# Nanobody substitutions against a Streptomyces MmyB-like domain

The target is a Streptomyces protein containing the ligand-binding domain of an MmyB-like transcription regulator.

Target sequence: MRPGVQLILDGLDRNPAYVLDHRMDVLAWNALGDAVVGLGDKAPGERNMPRRVFLDPTARDLYPDWPAIAAQTVAHLRLKAGHHPDDAAMGRLVGELSRASDDFRRLWADHLVKPCDHGVKQIRHPVAGLLTLPYETLTIPAAPDQTIVAYTPEPGSETAERLALLGSWVTSRAG

Starting nanobody: QVQLQESGGGLVQPGGSLRLSCAASGTNFSTVIMGWYRQAPGKERELVASIFPDGKAHYAESVEGRFTISRDNVKNTLYLQMNSLKPEDTAMYYCRDFYYDSWGQGTQVTVSS

The site combines a target strand-and-loop segment, R124 to L130, with a helical surface carrying E158, R162, L165, L166, S168, W169, S172 and R173. Numbering is sequential along each chain, rather than by an antibody scheme. The binder ends at 113, so higher numbers always belong to the target.

All structures and binding effects here come from computation, not experiment. Each mutant is compared with the template, the best design up to that point.

## 1. D101→I

Problem: Is the target predicted to be bound less tightly after D101→I in CDR3?

Solution: Yes, much less tightly. D101 forms a salt bridge with target R162, although it also lies near the like-charged E158. Isoleucine cannot pair with arginine, and the mutant has no reliable pose. The bridge probably outweighs any repulsion.

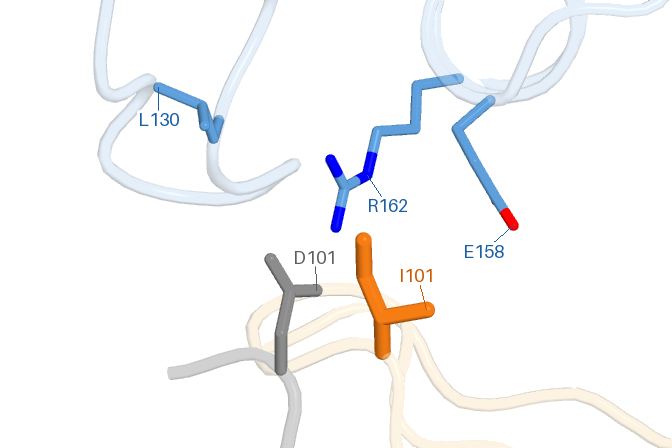
D101→I beside target L130, E158 and R162, with the old side chain gray, the new one orange and target residues blue. Only one of the repeated predictions is pictured each time, with dashes for its possible hydrogen bonds; only those that persist from model to model count as bonds in the text.

## 2. F52→W

Problem: What is the computed verdict on F52→W in CDR2?

Solution: Strongly detrimental. F52 rests against a hydrophobic patch formed by V127, L165, L166 and W169. With tryptophan, the model cannot place the binder confidently, perhaps because the larger ring fits this patch poorly.

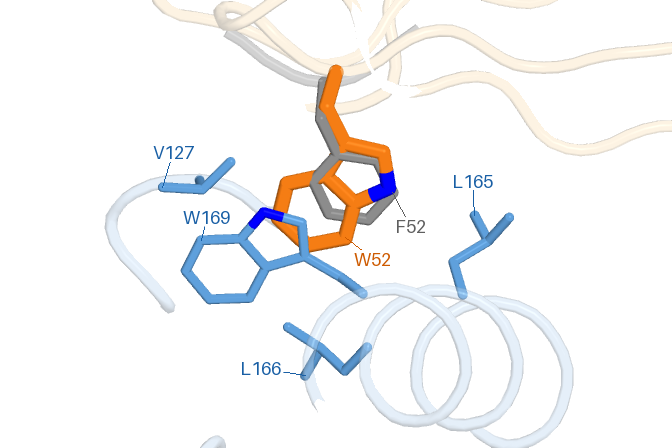
F52→W with target V127, L165, L166 and W169.

## 3. N28→P

Problem: May we ask whether N28→P in CDR1 is bad news for predicted binding?

Solution: No, it is good news, and this mutant becomes the template. Neither residue makes lasting contact with the target, so contacts do not explain the gain. Proline restricts the backbone and may steady the loop.

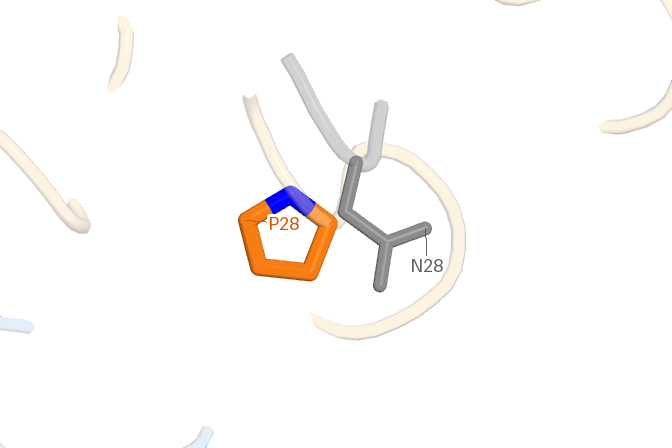
N28→P, with no target residue near enough to draw.

## 4. V32→G

Problem: How would V32→G in CDR1 change modelled engagement with the target?

Solution: It weakens engagement. Valine and glycine both only graze P126 and V127, leaving no clear explanation in the contacts. Glycine's flexibility may loosen the backbone next to binder I33, which hydrogen-bonds to V127.

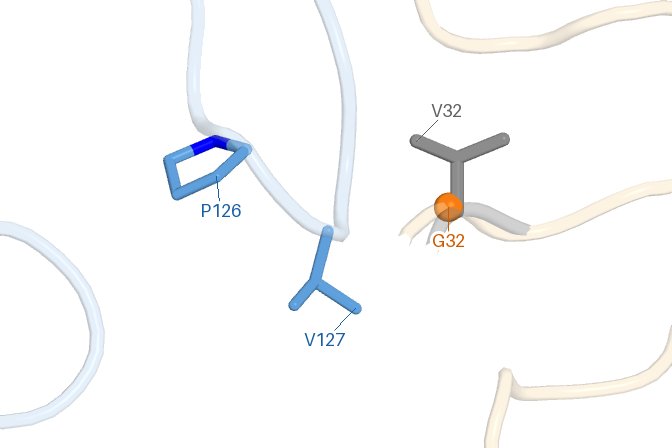
V32→G with target P126 and V127.

## 5. D101→F

Problem: Should we worry that D101→F might wreck binding?

Solution: Yes, binding is predicted to worsen sharply. Phenylalanine removes the charge that pairs with R162, and no dependable pose emerges. Both an aliphatic and an aromatic replacement fare badly, suggesting that hydrophobic bulk cannot stand in for the salt bridge.

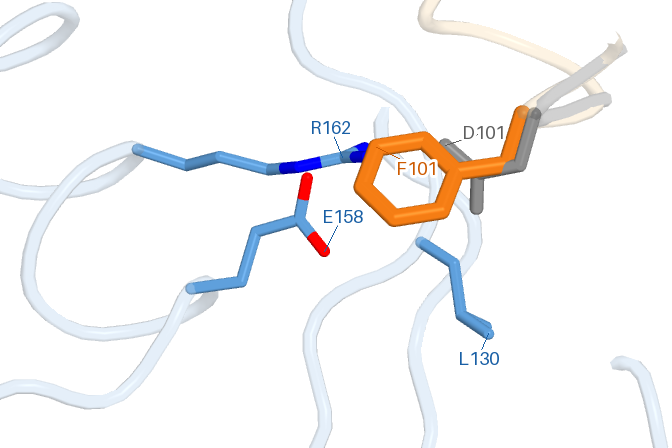
D101→F laid onto the template's pose, with target L130, E158 and R162.

## 6. F98→I

Problem: Is the target expected to be held less tightly after F98→I in CDR3?

Solution: Yes, less tightly. The backbone hydrogen bond to R162 survives, but isoleucine leans on L165, whereas phenylalanine lies against R162.

The change spreads. Binder Y37 gains a hydrogen bond and R96 a salt bridge, both to target E161, while Y99 gains contact with V127. However, the H58–L165 contact, the Y99 backbone bond to R124 and the D101–R162 bridge disappear. A flat ring suits arginine and may keep CDR3 in position.

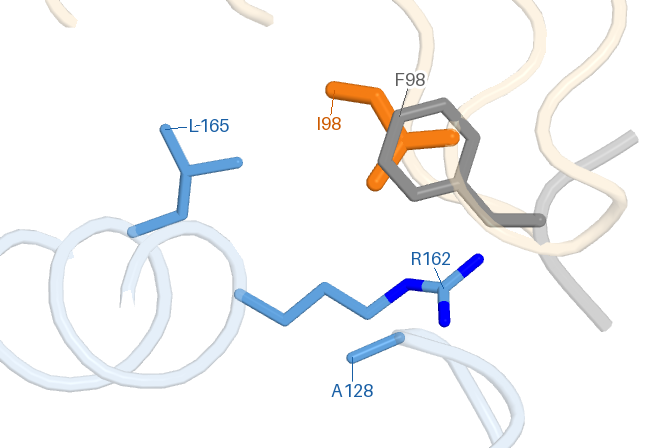
F98→I with target A128, R162 and L165.

## 7. I33→L

Problem: What verdict does the model give on I33→L in CDR1?

Solution: Beneficial, so L33 joins P28 in the template. Both residues form a backbone-to-backbone hydrogen bond with V127 and nestle against V127 and A128. The unchanged contacts do not account for the gain, though leucine, branching farther from the backbone, may fit this nonpolar surface better.

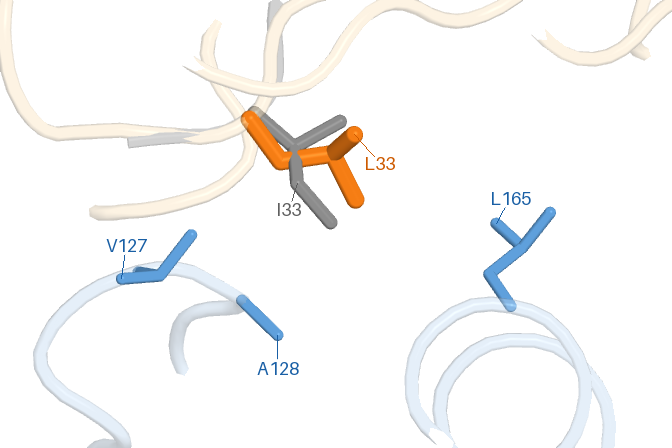
I33→L with target V127, A128 and L165.

## 8. D101→E

Problem: Might D101→E be bad news for predicted binding?

Solution: Yes, it is bad news. Glutamate keeps the R162 salt bridge and reaches L130, but brings its charge near E158. Binder F98 gains a backbone bond with L130 and loses the one to R162, while the L33–V127 and F52–L166 packing is lost. Alongside the hydrophobic mutants, this suggests that both negative charge and aspartate's short reach matter.

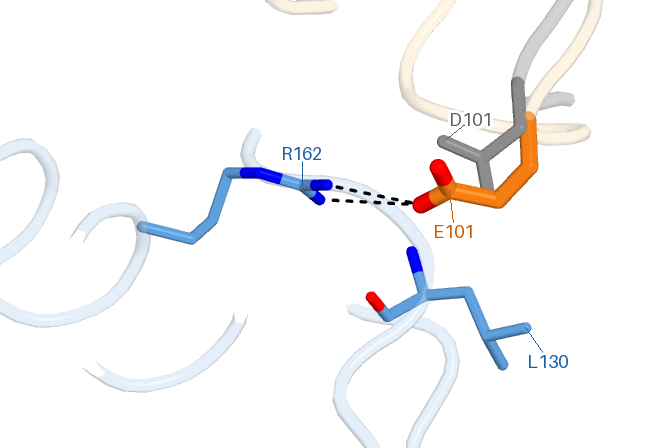
D101→E with target L130 and R162.

## 9. D54→S

Problem: What would D54→S in CDR2 do to computed engagement?

Solution: It weakens engagement. D54 lies against W169 and hydrogen-bonds to it, a natural pairing for a carboxylate and an indole NH. Serine hardly reaches W169, and the loss of bond and packing probably explains the decline.

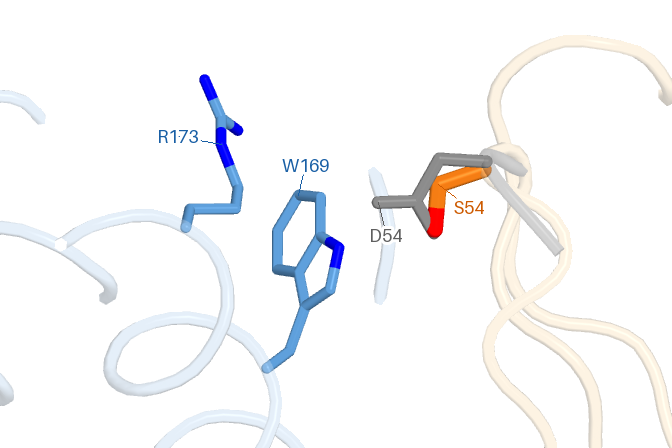
D54→S with target W169 and R173.

## 10. D54→Y

Problem: Is there reason to fear for binding with D54→Y?

Solution: Yes, the prediction is far worse. Tyrosine keeps contact with W169 but, like serine, lacks the hydrogen bond. Contact alone seems insufficient, and the bulky ring may impose a further cost.

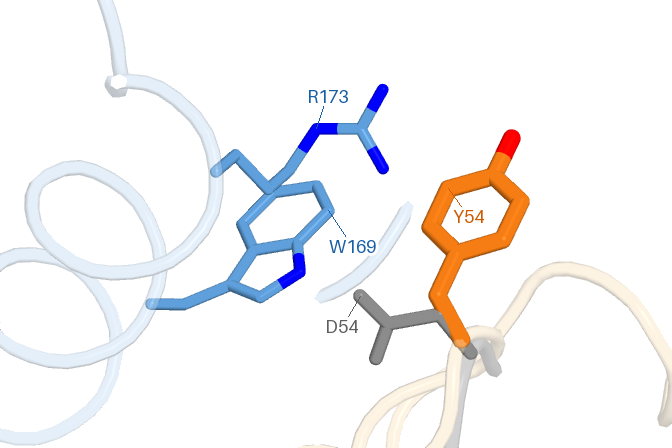
D54→Y with target W169 and R173.

## 11. P53→I

Problem: Does P53→I in CDR2 loosen the predicted hold on the target?

Solution: Yes, greatly. P53 sits against V127, while the isoleucine mutant finds no convincing pose. Since isoleucine is also nonpolar, proline's compact shape or its restraint of the loop is probably what matters.

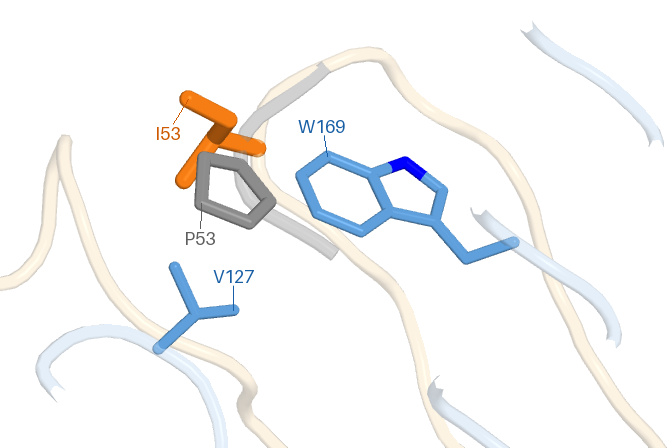
P53→I with target V127 and W169.

## 12. F52→W

Problem: What is the computed verdict on F52→W now that the template carries L33 and P28?

Solution: Strongly detrimental again. This time there is a pose: tryptophan keeps phenylalanine's partners, V127, L165, L166 and W169, and adds A128. However, binder L33 loses its packing against V127. The larger ring may crowd its neighbour, so an added contact need not mean a better fit.

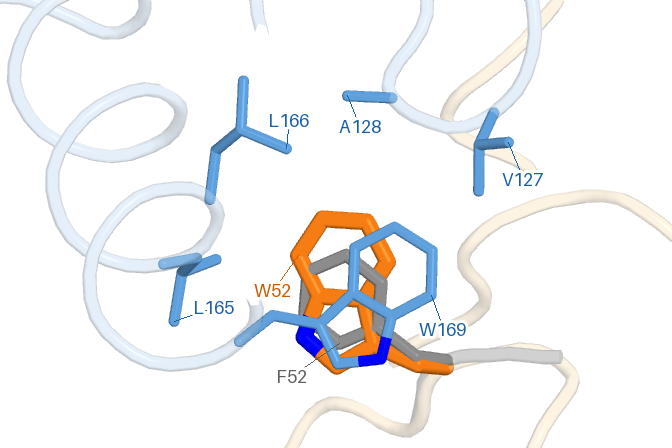
F52→W with target V127, A128, L165, L166 and W169.

## 13. K56→M

Problem: Would K56→M in CDR2 be unwelcome news for modelled binding?

Solution: No, it is neither good nor bad, and the template keeps K56. Lysine lies along W169, and methionine retains that contact while adding S168 and S172. A long, flexible chain seems sufficient, with little dependence on charge.

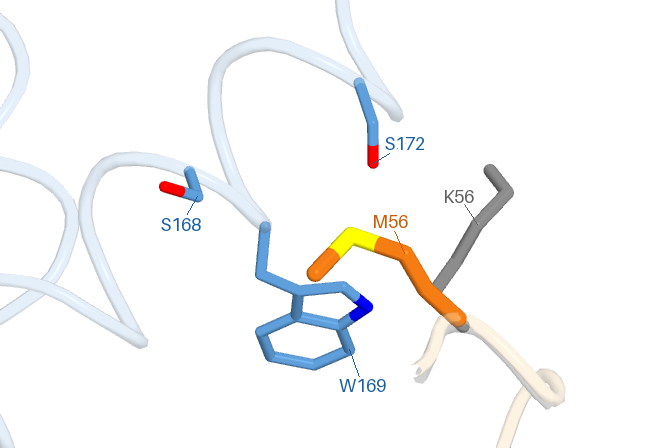
K56→M with target S168, W169 and S172.

## 14. L33→P

Problem: How would L33→P alter predicted engagement?

Solution: It weakens engagement severely, leaving no trustworthy pose. L33 packs against V127 and A128 and bonds to V127 backbone to backbone. Proline has no backbone NH and limits the chain's geometry, which probably disrupts this pairing.

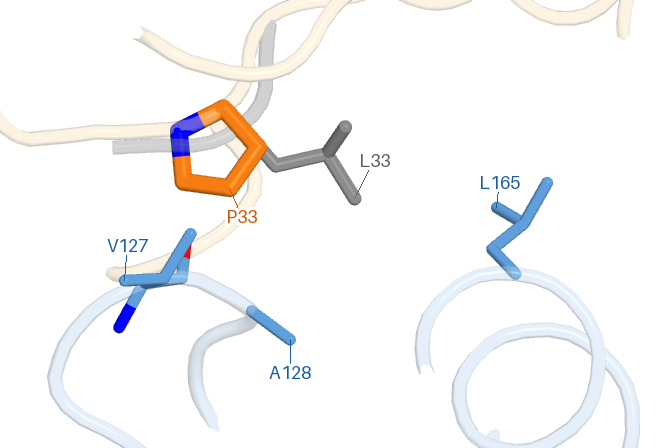
L33→P laid onto the template's pose, with target V127, A128 and L165.

## 15. L33→A

Problem: Should we be concerned about binding after L33→A?

Solution: Yes, it is expected to suffer badly. Alanine preserves the backbone bond to V127 but loses the packing against V127 and A128. The bond alone appears inadequate without a sizeable hydrophobic side chain.

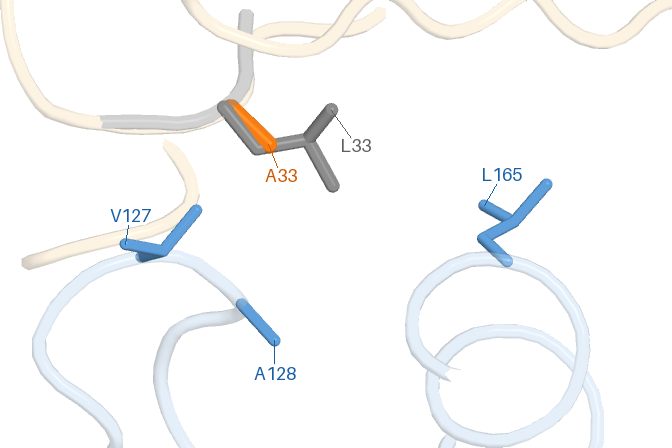
L33→A with target V127, A128 and L165.

## 16. Y100→S

Problem: Will the target be bound less tightly in the model after Y100→S in CDR3?

Solution: No, about equally tightly, and Y100 stays. Both residues merely brush R124, so the ring probably contributes little to the interface.

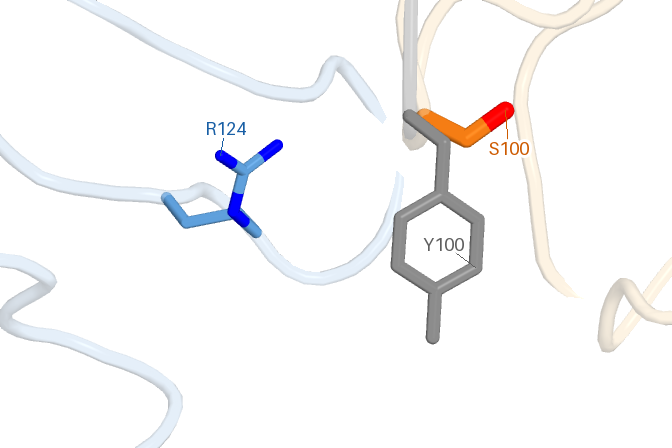
Y100→S with target R124.

## The resulting design

The best design carries N28→P/I33→L. Its interface is confidently modelled, and it is predicted to bind far better than the starting nanobody.

Final sequence: QVQLQESGGGLVQPGGSLRLSCAASGTPFSTVLMGWYRQAPGKERELVASIFPDGKAHYAESVEGRFTISRDNVKNTLYLQMNSLKPEDTAMYYCRDFYYDSWGQGTQVTVSS

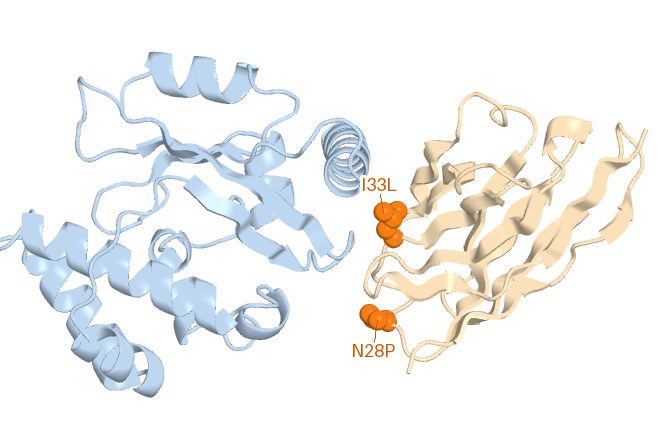
The final complex, with the target pale blue, the binder pale orange and the substituted side chains as orange spheres.

## What this target wants

The predictions favor closely fitted nonpolar side chains around target V127 and the neighbouring helix. These are leucine at binder position 33, with its backbone bond intact, proline at 53, and phenylalanine at 52, which spans V127, L165, L166 and W169.

Around that core, they favor aspartate at 54 to hydrogen-bond with W169, aspartate at 101 to pair with R162, and phenylalanine at 98 to lie against the same arginine. Binder H58, R96 and Y99 add bonds to S168, E158 and R124 respectively, though their side-chain preferences are untested. In CDR1, proline is preferred to asparagine at 28 and valine to glycine at 32. Position 56 tolerates methionine, and 100 tolerates serine.

The predictions argue against enlarging F52, shrinking L33 or making it proline, exchanging P53 or F98 for isoleucine, giving up the D54 hydrogen bond, and lengthening D101 or making it hydrophobic.